Biochemist: The target is a histidine-containing phosphotransfer protein from malvids: MDSRSLREQIAVMRQSFFDEEILDAQFIQLEELTDKDEPNFVEDVVTMYFRESTDNLIPTIEEHMKSIPIDIAKLDRVMHKLKGSSASIGANKVRNEINNTMVLLEGGNVEGAKAAFEQVRKEHETLKAKLETYFQQLRQAGPVDPATPSK

The starting minibinder is: MLRRLSRERFEKLVEQLEKLDDDELSEDEMELLEKIMKGIARKIRKIDVDSRDFRIEAFLQAFGGWGVDPDSNERLLDMFKDVVEDYIDDPDDD

Co-folded model of the target and the binder:
Amino acid sequence: MDSRSLREQIAVMRQSFFDEEILDAQFIQLEELTDKDEPNFVEDVVTMYFRESTDNLIPTIEEHMKSIPIDIAKLDRVMHKLKGSSASIGANKVRNEINNTMVLLEGGNVEGAKAAFEQVRKEHETLKAKLETYFQQLRQAGPVDPATPSK
Amino acid sequence: MLRRLSRERFEKLVEQLEKLDDDELSEDEMELLEKIMKGIARKIRKIDVDSRDFRIEAFLQAFGGWGVDPDSNERLLDMFKDVVEDYIDDPDDD
Repeated sequence: MDSRSLREQIAVMRQSFFDEEILDAQFIQLEELTDKDEPNFVEDVVTMYFRESTDNLIPTIEEHMKSIPIDIAKLDRVMHKLKGSSASIGANKVRNEINNTMVLLEGGNVEGAKAAFEQVRKEHETLKAKLETYFQQLRQAGPVDPATPSK
Repeated sequence: MLRRLSRERFEKLVEQLEKLDDDELSEDEMELLEKIMKGIARKIRKIDVDSRDFRIEAFLQAFGGWGVDPDSNERLLDMFKDVVEDYIDDPDDD
């Protein structure tokens, strides 16, 4: 298998994330933190993000949105955590839908906020699937070979 | 003068965090933030500038841009102080 052709396909996939605005420039900043002593830095951070968001933050938000009476202050705090971590990896669409949800909650529109949070879940699942594929292909391409550097 | 400015902002941040409930972040959230903080600190240590105060200010600005609410957790503040001390103040950590 020609790893240079695979790396070109990976680069096209990565560019599509920005063209579709699924990721923003913060992801580039995250990539710039990669070090030869930390070659998997981006994948490690993204993995930590999806573990926390999938296993804790999103389920917590879903549970509290079903509560009667709804605890808007608690939801706001957890939504803020998810927004911050989403911003940290450049998850542009996820962050935007979190903002939409928070605005609706703060305005007292609980039913609108529930609908907006469904968009958060959709964009979150889309991003997770796309980045899993991206990192799987990066692992298949292997480390950058000095004899065949990425161009 | 830059040293005083950076220190004053840092002390304000400490004061604000001391007023908050310190159980807002999970261990996994702290681990994620610590990894990012260390990545930023590592990059800033490589900047060819002979000023500790400049590096601290650059770290504060870069970290503030990562969407972390520094008012949210005393443990985050402690981790921030440790990363600054270990990675910005100690040039041998690379």

Structural biologist: Every structure and outcome here is computed, not measured.

Biochemist: What does K35L do in the first trial?

Structural biologist: Predicted binding is weaker. This replaces a charged side chain in the binder's second helix with a hydrophobic one, but neither version docks reliably, so contacts cannot explain the drop.

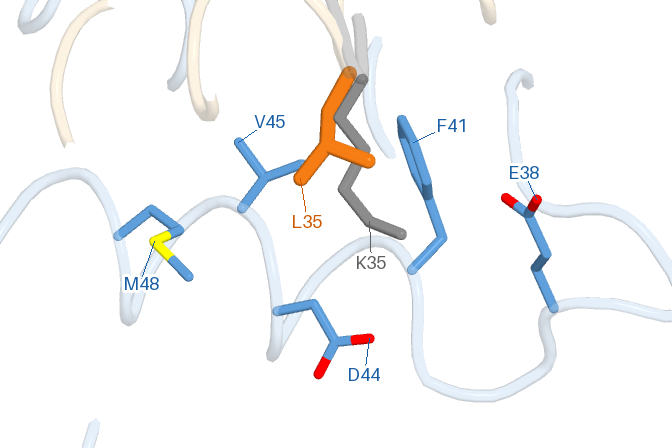
K35L near target Glu38, Phe41, Asp44, Val45 and Met48, with the old side chain gray, the new one orange and target residues blue. These views use one predicted model apiece and draw its polar contacts as dashes; the description keeps to bonds found in a majority of the models.

Biochemist: And K35V?

Structural biologist: It also scores below the start. The smaller, branched valine leaves the binder's placement uncertain, and the starting design stays.

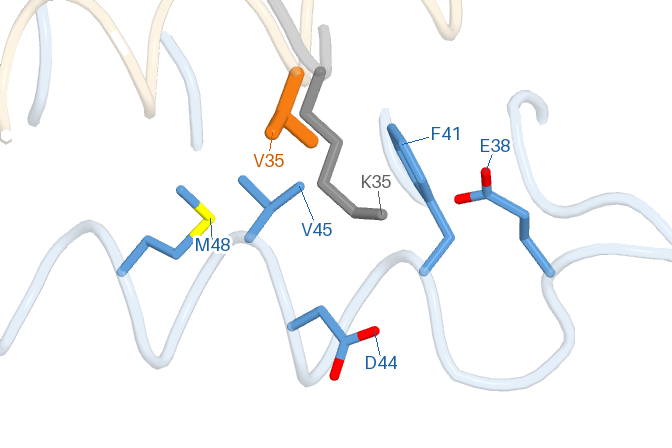
K35V near target Glu38, Phe41, Asp44, Val45 and Met48.

Biochemist: What about K38Q+F59Y?

Structural biologist: That comes out far ahead in the prediction and becomes the best design so far. The binder now has a defined pose, with Tyr59 in its third helix resting against target Leu33. Gln38, in its second helix, makes no consistent contact. Both substitutions carry forward, though neither can be credited alone.

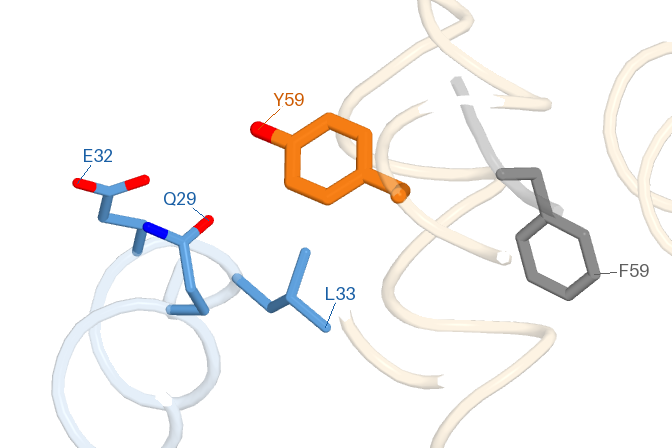
F59Y with target Gln29, Glu32 and Leu33, the old binder laid onto the new pose.

Biochemist: How does D21Y+L32F fare?

Structural biologist: The modelled interaction gets stronger, and both are kept. In the binder's first helix, Tyr21 retains the aspartate's backbone hydrogen bond to target Arg77 and contact with Lys81, and adds His80. In the second, Leu32 lay against target Val45, Met48 and Tyr49; Phe32 also reaches Ser85, Ser88 and Ile89. The larger ring plausibly fills this mostly hydrophobic patch better, although either substitution could drive the gain.

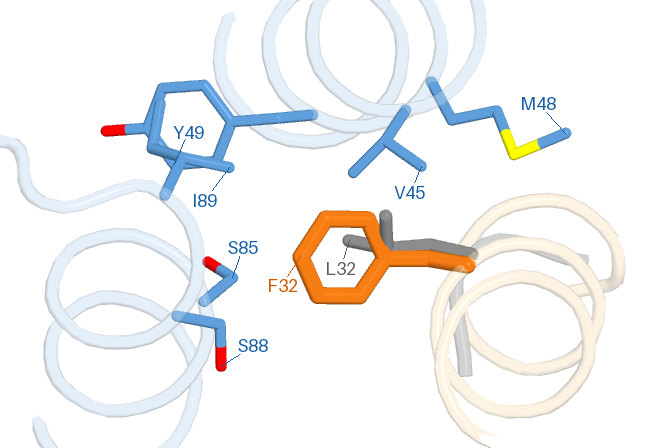
L32F with target Val45, Met48, Tyr49, Ser85, Ser88 and Ile89.

Biochemist: What happens with E31I?

Structural biologist: It scores below the best design so far. Isoleucine keeps the binder glutamate's contact with target Met48 but cannot form its salt bridge to Arg51. Nearby, binder Lys35 loses target Glu38, Phe41 and Asp44. Those lost charge pairs may account for the decline.

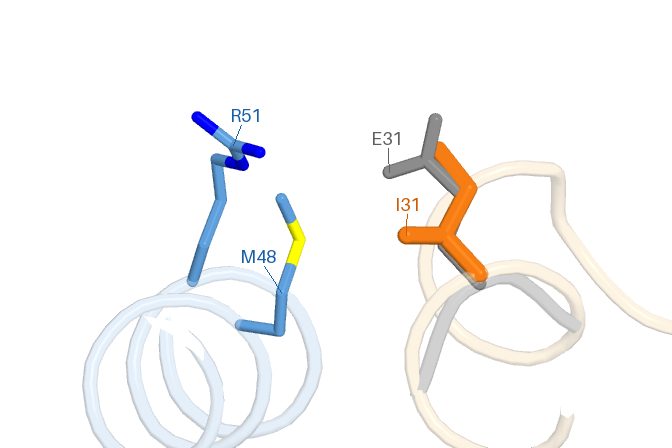
E31I with target Met48 and Arg51.

Biochemist: And I40K+R42L?

Structural biologist: Predicted binding is much weaker. In the binder's second helix, Ile40 lay against target Leu33, and Arg42 against Glu38; now there is no dependable pose. Putting a charge beside leucine and removing one beside glutamate could both hurt.

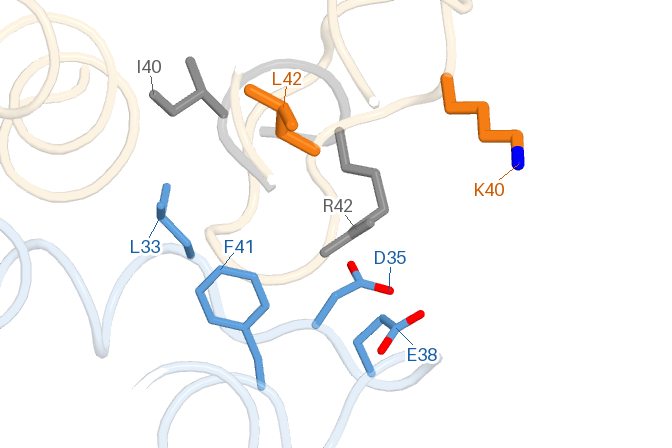
I40K+R42L with target Leu33, Asp35, Glu38 and Phe41, the variant laid onto the earlier pose.

Biochemist: What does K46L give?

Structural biologist: It comes out behind in the prediction. Binder Lys46 formed a salt bridge with Asp35 in a target loop, whereas leucine finds no lasting partner. Binder Gly65 gains a backbone hydrogen bond to target Gly84, apparently too little to compensate.

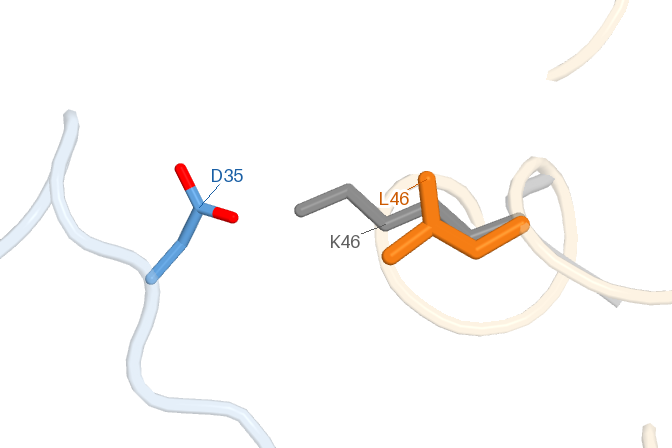
K46L with target Asp35.

Biochemist: How about D22Q+E31L?

Structural biologist: The modelled interaction gets far weaker. Asp22, in a binder loop, paired with target Arg77, but neutral glutamine loses hold. Leu31 gives up the bridge to target Arg51 and only grazes Met48. Binder Asp23 also loses its bridges to target Lys74 and Lys81, suggesting that the acidic loop comes loose from this basic surface.

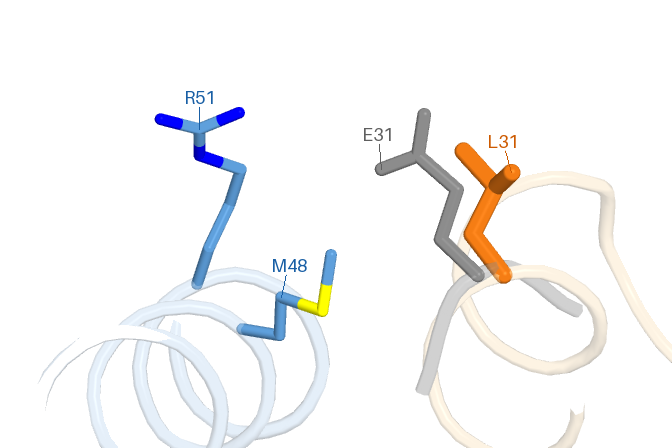
E31L with target Met48 and Arg51.

Biochemist: What comes of Y59V+W66F?

Structural biologist: Predicted binding is weaker. Val59 loses the tyrosine's contact with target Leu33 and just brushes Gln29. Trp66, also in the binder's third helix, covered target Gly84 and Ser85 and hydrogen-bonded to Ser88 and the Gly84 backbone. Phenylalanine, with no ring NH to donate, merely leans on Ser88. Either smaller side chain could be responsible.

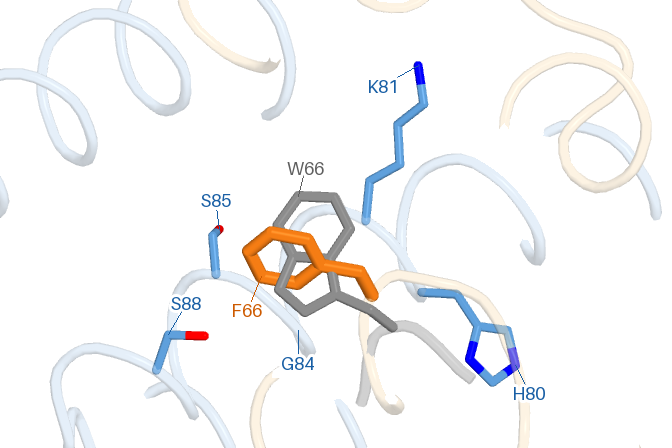
W66F with target His80, Lys81, Gly84, Ser85 and Ser88.

Biochemist: And I40V?

Structural biologist: It scores below the best design so far. Both binder residues touch target Leu33, so the contacts offer no clear reason. Valine has one carbon fewer and may fit less snugly.

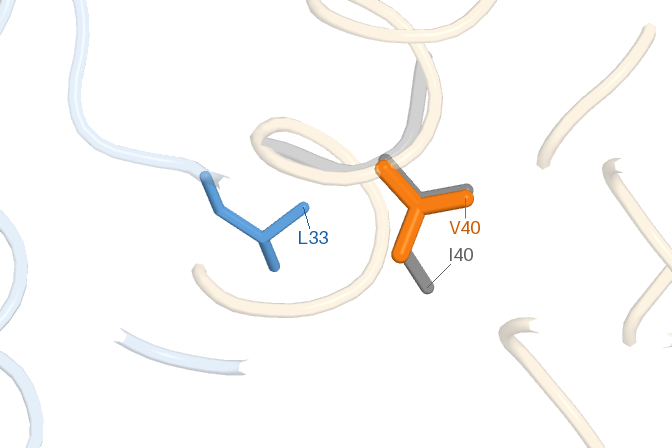
I40V with target Leu33.

Biochemist: Where does F32I+G39W land?

Structural biologist: Far behind in the prediction, with no settled pose. Isoleucine removes the binder's ring from the patch around target Val45, Met48 and Tyr49. Binder Gly39 sat just within reach of target Leu33 and Phe41, where tryptophan may be too bulky. The two effects cannot be separated.

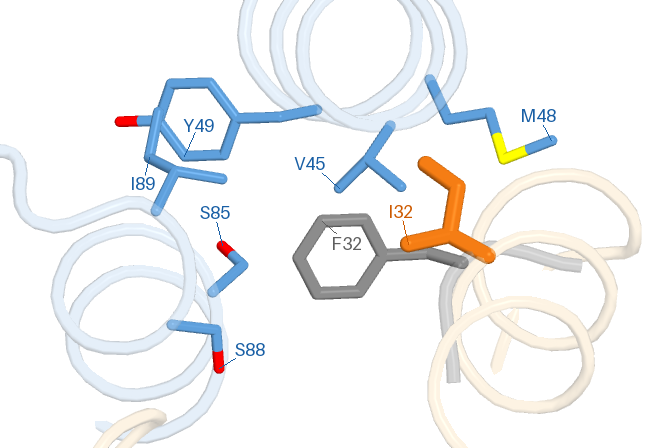
F32I with target Val45, Met48, Tyr49, Ser85, Ser88 and Ile89, the variant laid onto the earlier pose.

Biochemist: What does G67S do?

Structural biologist: Predicted binding is stronger, making this the best design so far. The binder's loop glycine had no regular partner, and serine only skims target His80. Elsewhere, binder Arg55 gains a salt bridge to target Glu32, while binder Ala58 and Tyr59 engage target Gln29. Binder Glu31 loses its bridge to target Arg51, and binder Lys43 its hydrogen bond to the backbone of target Glu32. Serine may act indirectly, restricting the loop and reseating the third helix.

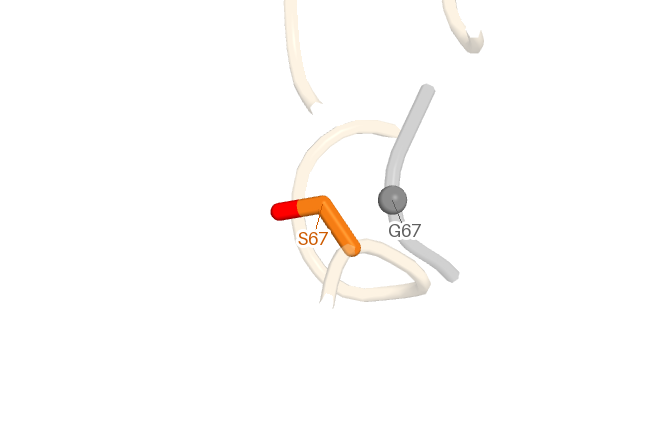
G67S, with no target residue close enough to be drawn.

Biochemist: What about W66F alone on that design?

Structural biologist: The modelled interaction gets much weaker. Phe66 keeps none of the tryptophan's hold on target Gly84, Ser85 and Ser88. Binder Phe63 settles against target Gln26, Gln29 and Leu30, but binder Arg55 and Ala58 lose their new bonds. This isolates Trp66, whose larger ring and hydrogen bonding probably position the helix.

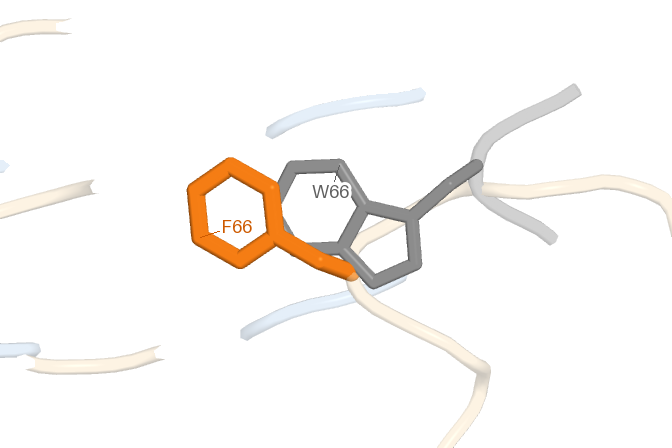
W66F, the old binder laid onto the new pose, with no target residue close enough to be drawn.

Biochemist: And A62S+W66F?

Structural biologist: It comes out behind the best design so far in the prediction. Binder Ala62 nestled against target Gln26, which the more polar serine hardly reaches, and Phe66 again has no stable partner. The drop is smaller than with W66F alone; a regained hydrogen bond from binder Lys43 to the backbone of target Glu32 might contribute.

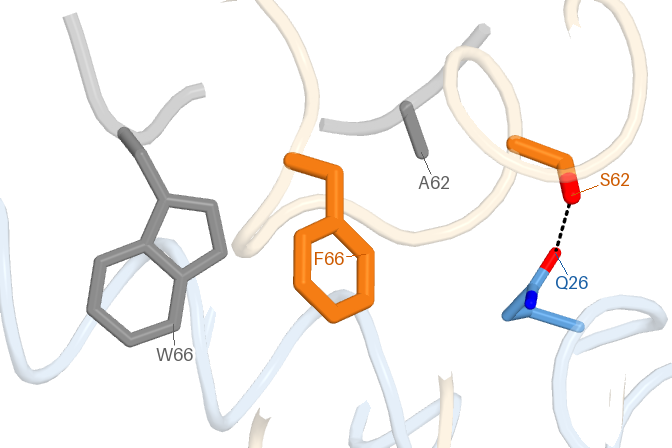
A62S+W66F with target Gln26, the old binder laid onto the new pose.

Biochemist: How does K35L+F63L compare?

Structural biologist: Predicted binding is weaker. Binder Lys35 formed a salt bridge with target Glu38 and lay along Phe41, Asp44, Val45 and Met48; leucine keeps only Asp44 and Val45. Binder Phe63 lightly touched target Gln26 and Ser88, and Leu63 grazes just Ser88. Lysine's long chain and charged tip seem suited to this mixed surface, though both substitutions may matter.

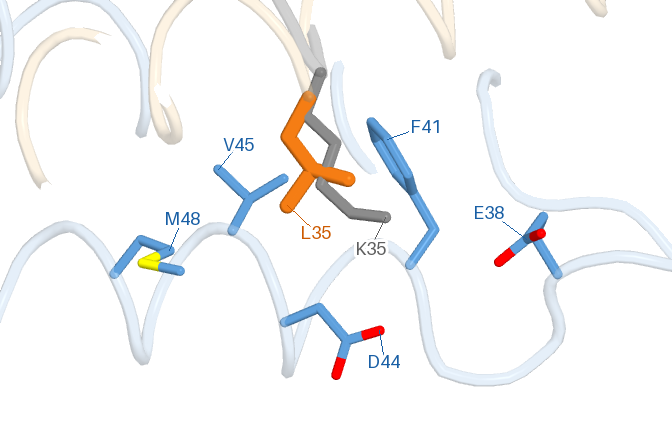
K35L with target Glu38, Phe41, Asp44, Val45 and Met48.

Biochemist: What about E31V+K35L?

Structural biologist: That scores below the best design so far. Binder Val31 touches target Met48 as glutamate did, while Leu35 again reaches only target Asp44 and Val45. Binder Arg55, Ala58 and Tyr59 also lose contacts with target Glu32 or Gln29, so the cost may spread beyond the substituted helix.

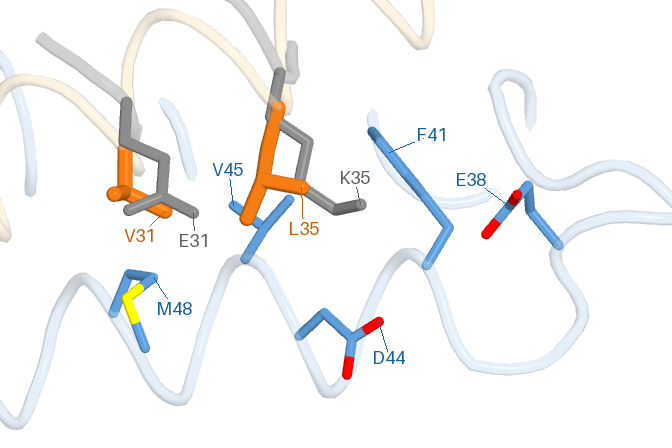
E31V+K35L with target Glu38, Phe41, Asp44, Val45 and Met48.

Biochemist: And F63L+W66F?

Structural biologist: The modelled interaction gets far weaker. Both new binder residues hydrogen-bond through their backbones to target Ser88, and Phe66 also to Gly84 and Ser85. Yet the tryptophan's side-chain contacts are gone, as are binder Arg55's bridge to target Glu32 and the contacts of binder Ala58 and Tyr59 with target Gln29. Backbone bonds apparently do not replace them.

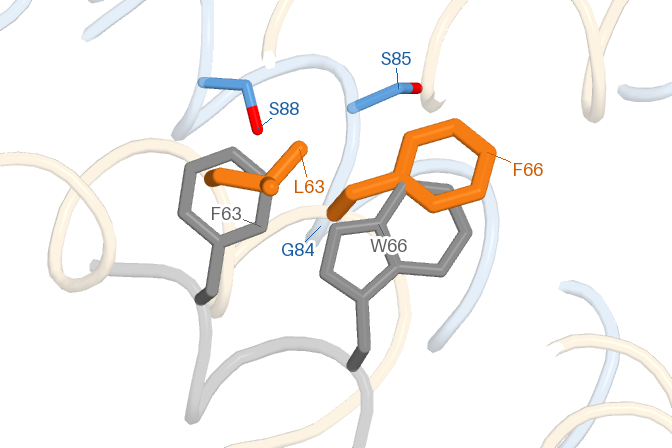
F63L+W66F with target Gly84, Ser85 and Ser88, the old binder laid onto the new pose.

Biochemist: Which design is best overall?

Structural biologist: The one carrying D21Y+L32F+K38Q+F59Y+G67S, which comes out far ahead of the start in the prediction and has a confidently modelled interface: MLRRLSRERFEKLVEQLEKLYDDELSEDEMEFLEKIMQGIARKIRKIDVDSRDFRIEAYLQAFGGWSVDPDSNERLLDMFKDVVEDYIDDPDDD

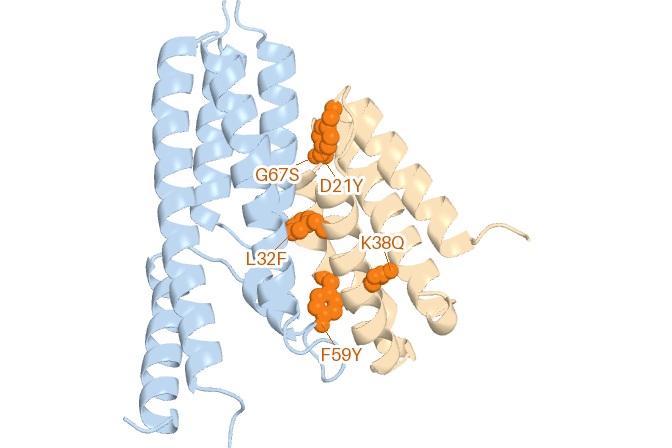
The final complex, target pale blue and binder pale orange, with side chains that differ from the start as orange spheres.

Biochemist: So what does this target want from a binder?

Structural biologist: The predictions favor aromatic anchors surrounded by matched charges. Binder Phe32 covers the patch around target Val45, Met48 and Tyr49, and Trp66 supplies bulk and hydrogen bonding at target Gly84, Ser85 and Ser88. Binder Ile40 and Tyr59 meet target Leu33, and binder Tyr21 lies against target His80 and Lys81. Serine is preferred to glycine at binder position 67, probably for conformational reasons.

Around these, the predictions favor acidic binder residues at 22 and 23, facing target Lys74, Arg77 and Lys81, and basic ones at 35, 42, 46 and 55, facing target Glu32, Asp35 and Glu38.

They argue against shrinking Trp66 or Ile40, and against hydrophobic replacements for binder Glu31, Lys35 or Lys46. Removing Phe32's ring, crowding Gly39, neutralizing Asp22 or putting a charge at position 40 of the binder also looks risky, though each of those appears only alongside another substitution.